# A nanobody against a Methanobrevibacter RNA-binding protein

The target, an RNA-binding protein from Methanobrevibacter, or possibly one domain of it: MIHNIRYRIFVYENEDETVIIDSLCNILPTAKPDKEIAEGLTGNPITIISGKITKKRESKDFVAKLLASEDLDKDKFSKDLDKKMDKNGNLFLRLSKEAALEEKLKIVDSGDSIHLKIKIAAFPAKKEIAIPIAKELFEC

The starting nanobody: EVQLVESGGGLVQAGGSLRLFCAASGFDDDNYSMAWLRQAPGKRREWVALISDGGKTEYADSVKDRFTISRDNAKNTVSLQMNSLKPEDTAIYFCARAEYEVILLWGQGTQVTVSS

Backbone model:
């Protein structure tokens, strides 16, 4: 069970914002992102696309799509689950922006990506309670 | 609420040293980079130093070997040791939180003035 999914994507000057938003909506179809302008370390303007999904159906559909992905390494995902969980029961995932354009869910470990913060429905909101819930949710 | 507060700025003679501090509060995770940037009068803001959550550091060429960035994750502080200061180092120095070279949060800045 998931309380919410928060997302954040950076759009660089050389990227098409409409294309990046389309890639987000392929993953989270009801996303209605906020936009803000940030600055890169060298002074370049960067658009931050961000928002939150709270609907249970969309969270369930996202999990189902992730588990059905041919690009998902389930063994690596299961081994990494503890490392990707914070003390408050948030699971962090990074998805390939390029794969999302092709409606594919591909987890990446670093670099420019779609950042997801998935709040696991743990009571109390602690890592040790969230881990077994996440394992059941993702069939680990 | 997430905030960054700089301190330690001031007036110093050329060749001297100064240590800047940045206190971070309200962060709910610690997988972020911290940076120092500076803006001299009439010039664009420039990146000075970067430190990753794992402690890896990078420096602008103009300050390399003179400045040292460090962090104390237990105290949520970042510091910038500035040695062999030159009049050209005169600027407002900003602490920043960054991810993948994108600045997500700025401090208010602290003035450093280096007299000849």
């Amino acid at each position: 069970m998931i309380h919410n999914i928060r997302y954040r994507i950076f759009v660089y000057e050389n990227e098409d914002e409409t294309v990046i938003i389309d890639s987000l909506c392929n993953i989270l179809p009801t996303a209605k992102p906020d936009k803000e302008i940030a600055e890169g370390l060298t002074g370049n303007p960067i658009t931050i696309i961000s928002g939150k999904i709270t609907k249970k159906r969309e969270s369930k559909d996202f999990v189902a799509k992730l588990l059905a992905s041919e690009d998902l390494d389930k063994d690596k995902f299961s081994k990494d689950l503890d490392k990707k969980m914070d003390k408050n029961g948030n699971l962090f995932l990074r998805l390939s922006k390029e794969a999302a354009l092709e409606e594919k869910l591909k987890i990446v470990d670093s670099g420019d990506s779609i950042h997801l913060k998935i709040k696991i429905a743990a009571f109390p909101a602690k890592k040790e309670i969230a881990i077994p819930i996440a394992k059941e949710l993702f069939e680990c | 609420e997430v905030q960054l507060v700089e301190s330690g700025g001031g007036l110093v003679q050329a060749g001297g040293s100064l240590r800047l501090f940045c206190a971070a509060s309200g962060f709910d995770d610690d997988n972020y980079s911290m940076a120092w940037l500076r803006q001299a009068p009439g010039k664009r803001r420039e990146w000075v130093a970067l430190i990753s959550d794992g402690g890896k550091t990078e420096y602008a060429d103009s300050v390399k070997d003179r400045f040292t960035i460090s962090r104390d994750n237990a105290k949520n502080t970042v510091s910038l040791q500035m040695n062999s200061l030159k009049p050209e180092d005169t600027a407002i120095y900003f602490c920043a939180r960054a991810e993948y070279e994108v600045i997500l949060l700025w401090g208010q800045g602290t003035q450093v003035t280096v007299s000849s």

Numbering runs sequentially along each chain, not by an antibody scheme. The site spans target strands carrying Arg8, Phe10, Glu39 and Lys117, and loops carrying Tyr12, Leu41 and Asp112. The nanobody's CDR3 forms backbone hydrogen bonds with Glu39 and Leu41, with CDR1, CDR2 and framework residues contributing alongside.

All structures and effects on binding here come from computation, not experiment. Each step is compared with the baseline, the best design so far.

## Contacts across the three CDRs

The nanobody's Tyr100, in CDR3, rests against the target's Gly111 and Asp112. What happens on changing tyrosine 100 to lysine?

Prediction: Binding is essentially unchanged, and the baseline stays. Lysine only grazes the target's Tyr12 and Asp112, while the nanobody's Glu101 gains contact with Tyr12. The ring appears dispensable.

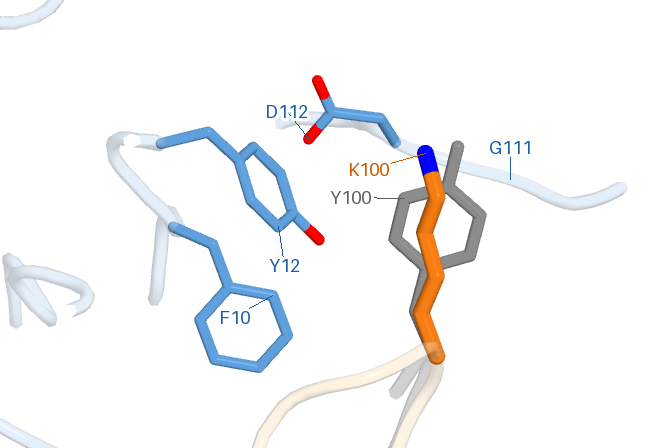
Tyrosine 100 to lysine, old side chain gray and new orange, with target Phe10, Tyr12, Gly111 and Asp112 in blue. Throughout, dashed lines are the polar contacts of just the one model drawn; the text counts only contacts that most of the models share.

Leu50, in CDR2, lies against the target's Leu41. How does leucine 50 to proline fare?

Prediction: The calculation has no clear preference, so leucine stays. Proline scarcely reaches Leu41, suggesting that this contact contributes little.

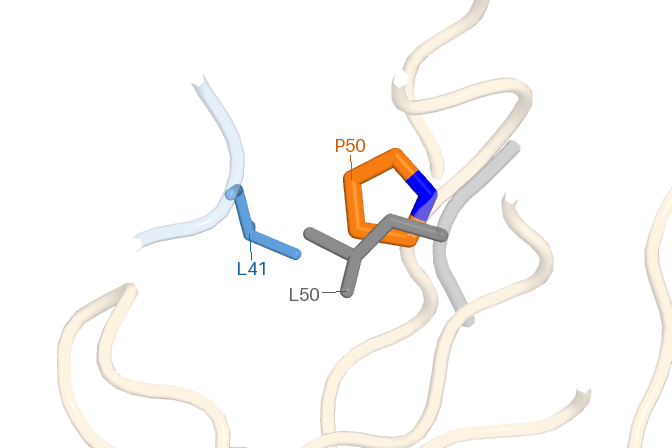
Leucine 50 to proline, beside target Leu41.

Asp29, in CDR1, brushes the target's Phe92. What follows from aspartate 29 to leucine?

Prediction: The substitution is predicted to diminish binding and is dropped. Leucine finds no lasting contact. Among other shifts, the nanobody's Asp28 loses its salt bridge to target Lys117, so aspartate may help position CDR1.

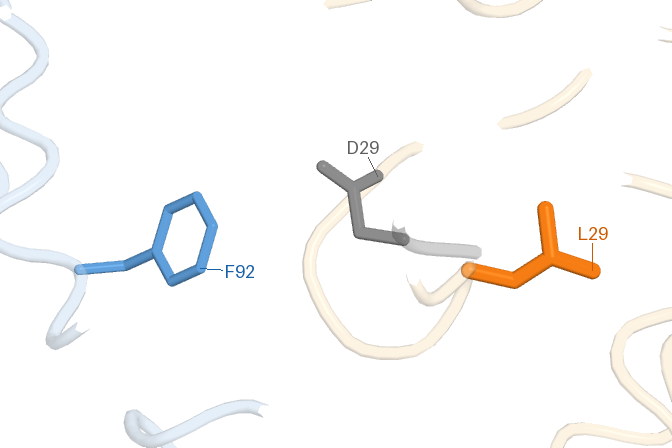
Aspartate 29 to leucine, near target Phe92.

Ala35, in CDR1, lightly touches the target's Leu41. What about alanine 35 to lysine?

Prediction: This is expected to destabilize the complex severely, and alanine stays. No reliable bound arrangement emerges. A long, charged side chain probably cannot fit so close to the hydrophobic Leu41.

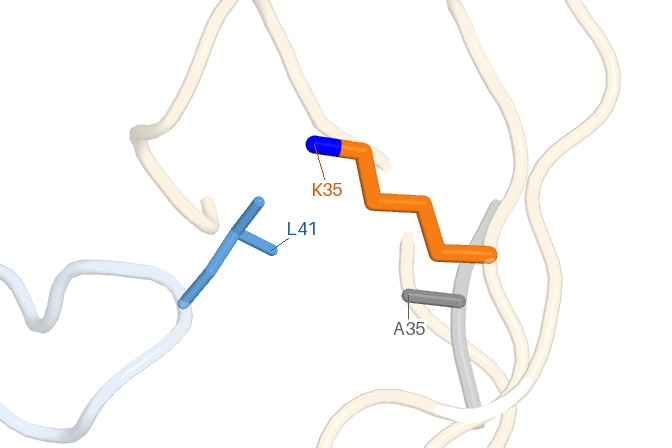
Alanine 35 to lysine, with target Leu41.

## Along the target's Glu39–Leu41 edge

Ile103, in CDR3, forms a backbone hydrogen bond with the target's Glu39 and packs against Glu39, Gly40 and Leu41. What does isoleucine 103 to leucine do?

Prediction: Computed binding holds level, and the baseline stands. Leucine reproduces those contacts, although the nanobody's Trp106 loses touch with Glu39. A similarly sized aliphatic group seems to serve equally well.

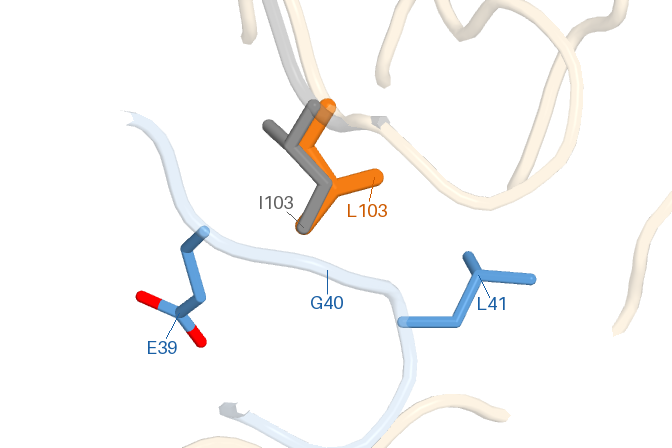
Isoleucine 103 to leucine, against target Glu39, Gly40 and Leu41.

With the same Ile103 contacts as the starting point, how does isoleucine 103 to phenylalanine compare?

Prediction: The calculation disfavors it, so isoleucine remains. The backbone bond survives, as does packing on target Gly40 and Leu41, but packing on Glu39 disappears. The broad ring probably fits this surface less well.

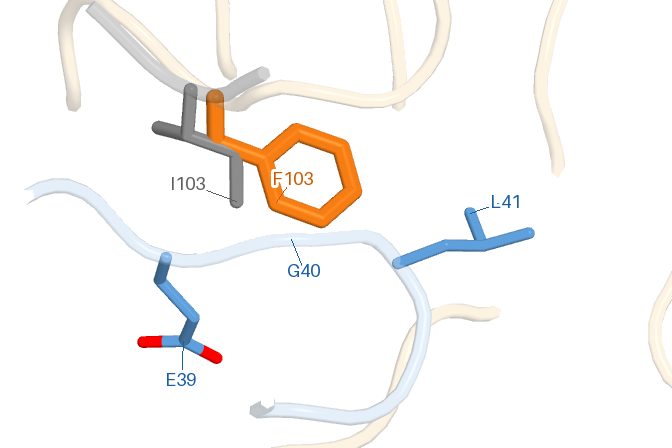
Isoleucine 103 to phenylalanine, against target Glu39, Gly40 and Leu41.

The nanobody's Leu50 still leans on the target's Leu41. What comes of leucine 50 to histidine?

Prediction: The modelled complex is about as stable as before, and the baseline is retained. Histidine also packs against Leu41. Together with proline, it suggests a permissive position.

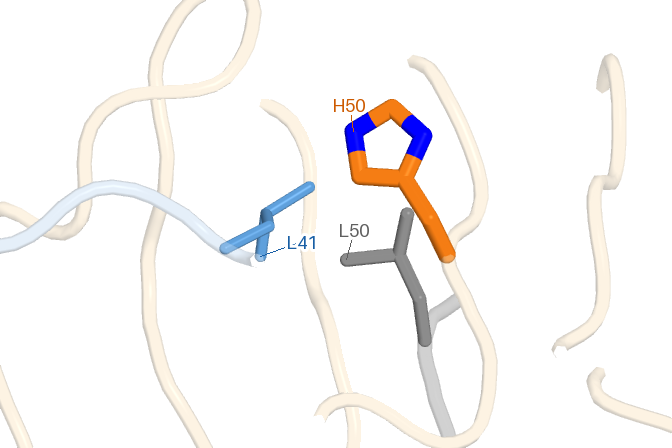
Leucine 50 to histidine, beside target Leu41.

Glu101, in CDR3, packs against the target's Leu41 and shares a backbone hydrogen bond with it. What is the effect of glutamate 101 to aspartate?

Prediction: The substitution is predicted to boost binding and enters the baseline. Aspartate keeps both contacts, packs against target Tyr12 and hydrogen bonds to it. The shorter side chain apparently places its carboxylate better, outweighing the loss of Asp28's salt bridge to target Lys117 and Ile103's packing on target Glu39.

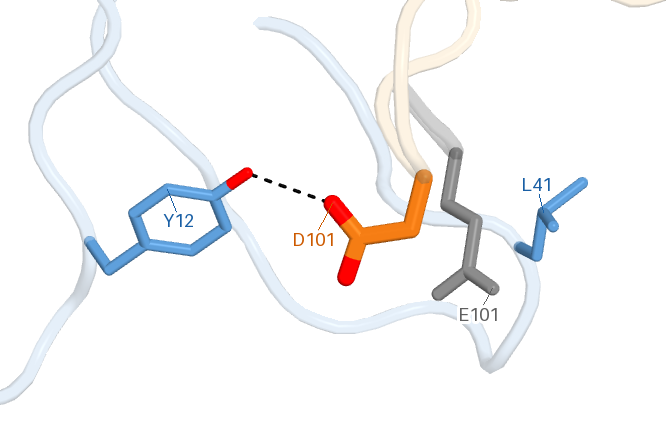
Glutamate 101 to aspartate, with target Tyr12 and Leu41.

Leu104, in CDR3, sits against the target's Phe10. Where does leucine 104 to tyrosine lead?

Prediction: It is strongly disfavored by the calculation and is discarded. Tyrosine hydrogen bonds to target Arg8 and packs on Phe10 and Ile48, and Asp28 regains its salt bridge. However, the nanobody's Arg97 now lies near the like-charged Arg8, while its Leu50, Tyr100 and Ile103 each lose a contact. The larger ring may push the interface out of alignment.

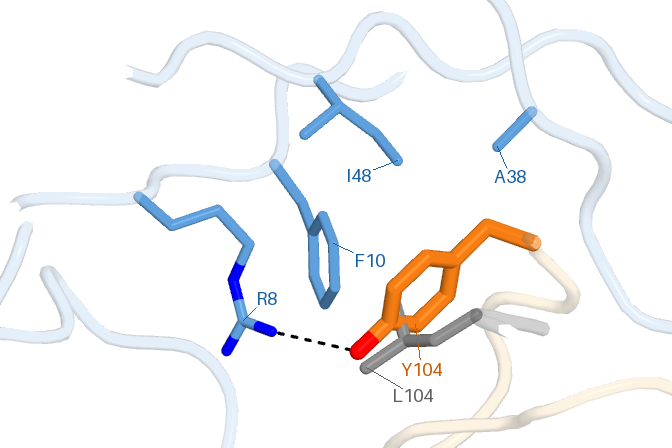
Leucine 104 to tyrosine, among target Arg8, Phe10, Ala38 and Ile48.

The nanobody's Ile103 now packs against target Gly40 and Leu41, still bonded to Glu39's backbone. What about isoleucine 103 to methionine?

Prediction: Methionine is expected to destabilize the complex and is not kept. It preserves the backbone bond and Leu41 contact but trades Gly40 for Glu39, and the nanobody's Leu50 leaves Leu41. Compact, branched aliphatic side chains seem to fit best here.

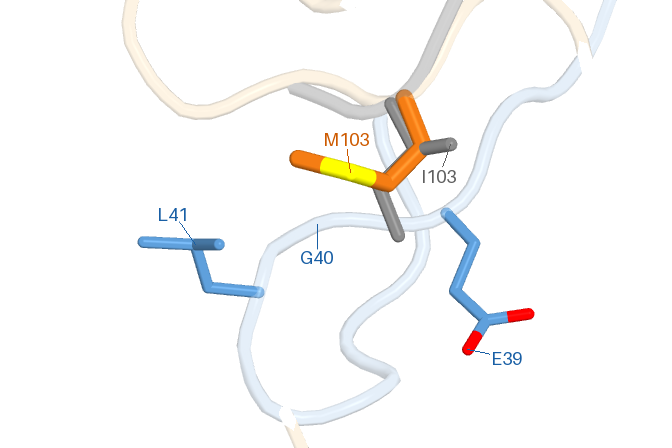
Isoleucine 103 to methionine, against target Glu39, Gly40 and Leu41.

## The target's Tyr12 and Asp112 loops

In this baseline, the nanobody's Tyr100 contacts target Tyr12, Gly111 and Asp112. How does tyrosine 100 to phenylalanine fare?

Prediction: The calculation is indifferent, and tyrosine stays. Phenylalanine makes the same contacts, so the hydroxyl appears unnecessary.

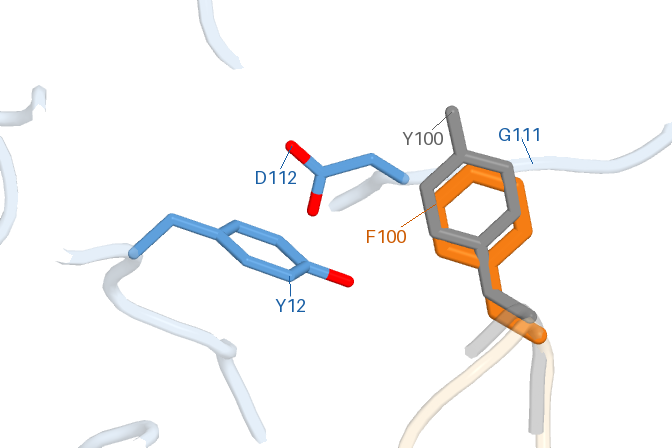
Tyrosine 100 to phenylalanine, beside target Tyr12, Gly111 and Asp112.

Facing those same target residues, what does tyrosine 100 to arginine do?

Prediction: Computed binding hardly moves, leaving the baseline in place. Arginine hydrogen bonds to Tyr12 and packs against Gly111 and Asp112. The nanobody's Asp28 recovers its salt bridge, while its Asp101 stops packing on Tyr12. As with lysine, a positive charge near Asp112 brings no evident gain.

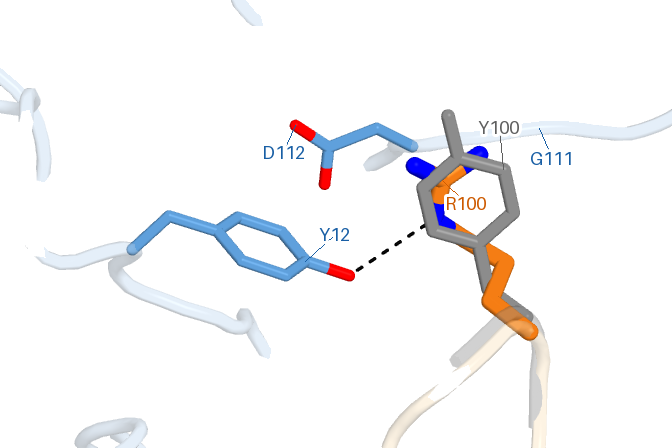
Tyrosine 100 to arginine, beside target Tyr12, Gly111 and Asp112.

## CDR1 and the base of CDR3

Asp30, in CDR1, has no persistent contact with the target. What follows from aspartate 30 to methionine?

Prediction: No appreciable change in binding is expected, and aspartate stays. Methionine finds no partner either, which probably explains the tie.

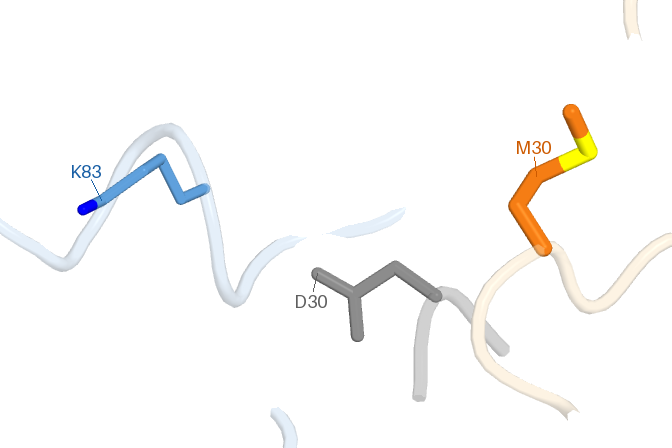
Aspartate 30 to methionine, with target Lys83.

The nanobody's Asp29 now packs against the target's Phe92. What happens with aspartate 29 to phenylalanine?

Prediction: This is predicted to diminish binding and is set aside. Like leucine, phenylalanine makes no lasting contact, so a hydrophobic side chain apparently cannot exploit Phe92 from here.

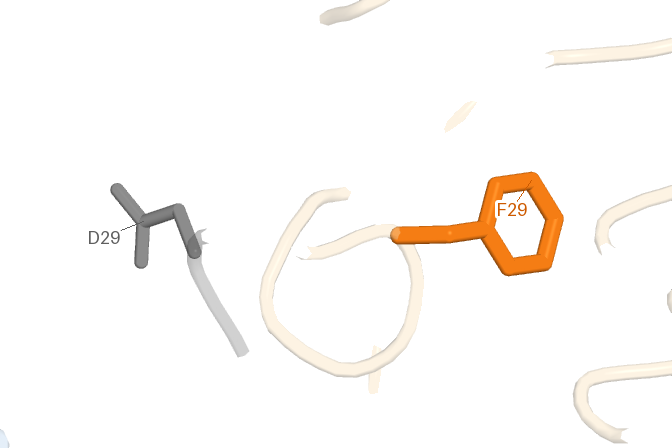
Aspartate 29 to phenylalanine, with the old binder laid onto the new pose and no target residue close enough to draw.

Ala98, at the base of CDR3, makes no consistent target contact. What is the effect of alanine 98 to valine?

Prediction: Valine is predicted to stabilize the complex and joins the baseline. It reaches target Leu41, plausibly filling a small hydrophobic gap, although the nanobody's Asp101 stops packing there. CDR1 also engages further: Asp28 meets target Phe92 and regains the Lys117 salt bridge, and Asp29 meets target Asp86.

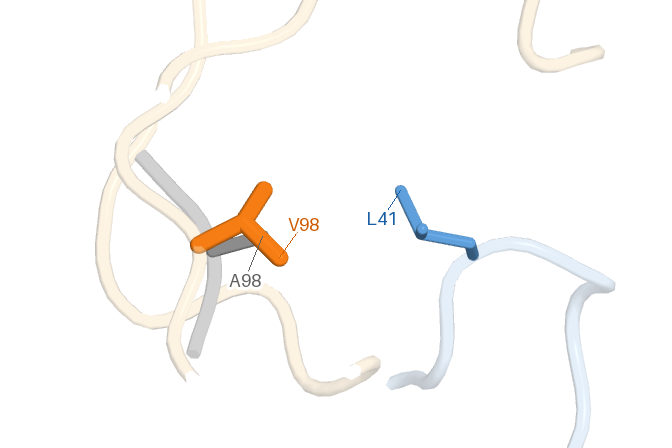
Alanine 98 to valine, beside target Leu41.

The nanobody's Asp29 now lies against target Asp86 and hydrogen bonds to the backbone of Lys87. How does aspartate 29 to serine compare?

Prediction: The calculation disfavors serine, so aspartate remains. Serine holds no stable contact, the nanobody's Asp28 and Asp30 leave target Phe92, and the Lys117 salt bridge breaks. Since small and bulky replacements both lose ground, the carboxylate itself probably helps seat CDR1.

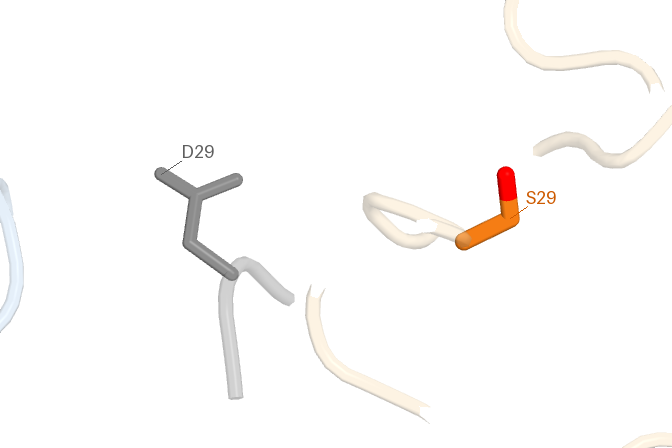
Aspartate 29 to serine, with the old binder laid onto the new pose and no target residue near enough to show.

## The whole interface

The best design combines glutamate 101 to aspartate with alanine 98 to valine. It is predicted to bind far better than the starting nanobody, with a confidently modelled interface.

Its sequence: EVQLVESGGGLVQAGGSLRLFCAASGFDDDNYSMAWLRQAPGKRREWVALISDGGKTEYADSVKDRFTISRDNAKNTVSLQMNSLKPEDTAIYFCARVEYDVILLWGQGTQVTVSS

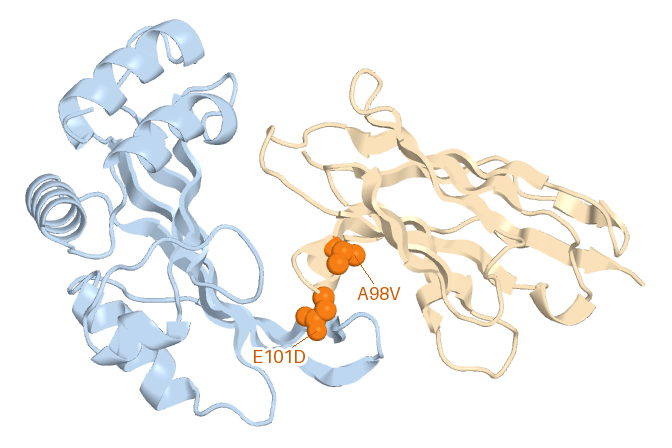
The final complex, target pale blue and nanobody pale orange, with the substituted side chains as orange spheres.

The predictions favor a CDR3 whose backbone pairs with the target's Glu39 and Leu41 through positions 103 and 101. They prefer isoleucine or leucine at 103, aspartate at 101 to reach target Tyr12, and valine at 98, which joins Trp47 and Leu50 around target Leu41. Nanobody Val102 and Leu104 cover target Phe10.

Salt bridges surround this core, linking nanobody Glu99 to target Arg8 and Arg94, Arg45 to target Glu39, and Asp28 to target Lys117, though none is tested by substitution. In CDR1, aspartate is favored at 29. Positions 50 and 100 tolerate the replacements tried, as does 30, although it is varied only before it contacts target Phe92 and His115.

The calculations argue most strongly against lysine at 35 and tyrosine at 104, and also against phenylalanine or methionine at 103 and the loss of aspartate at 29.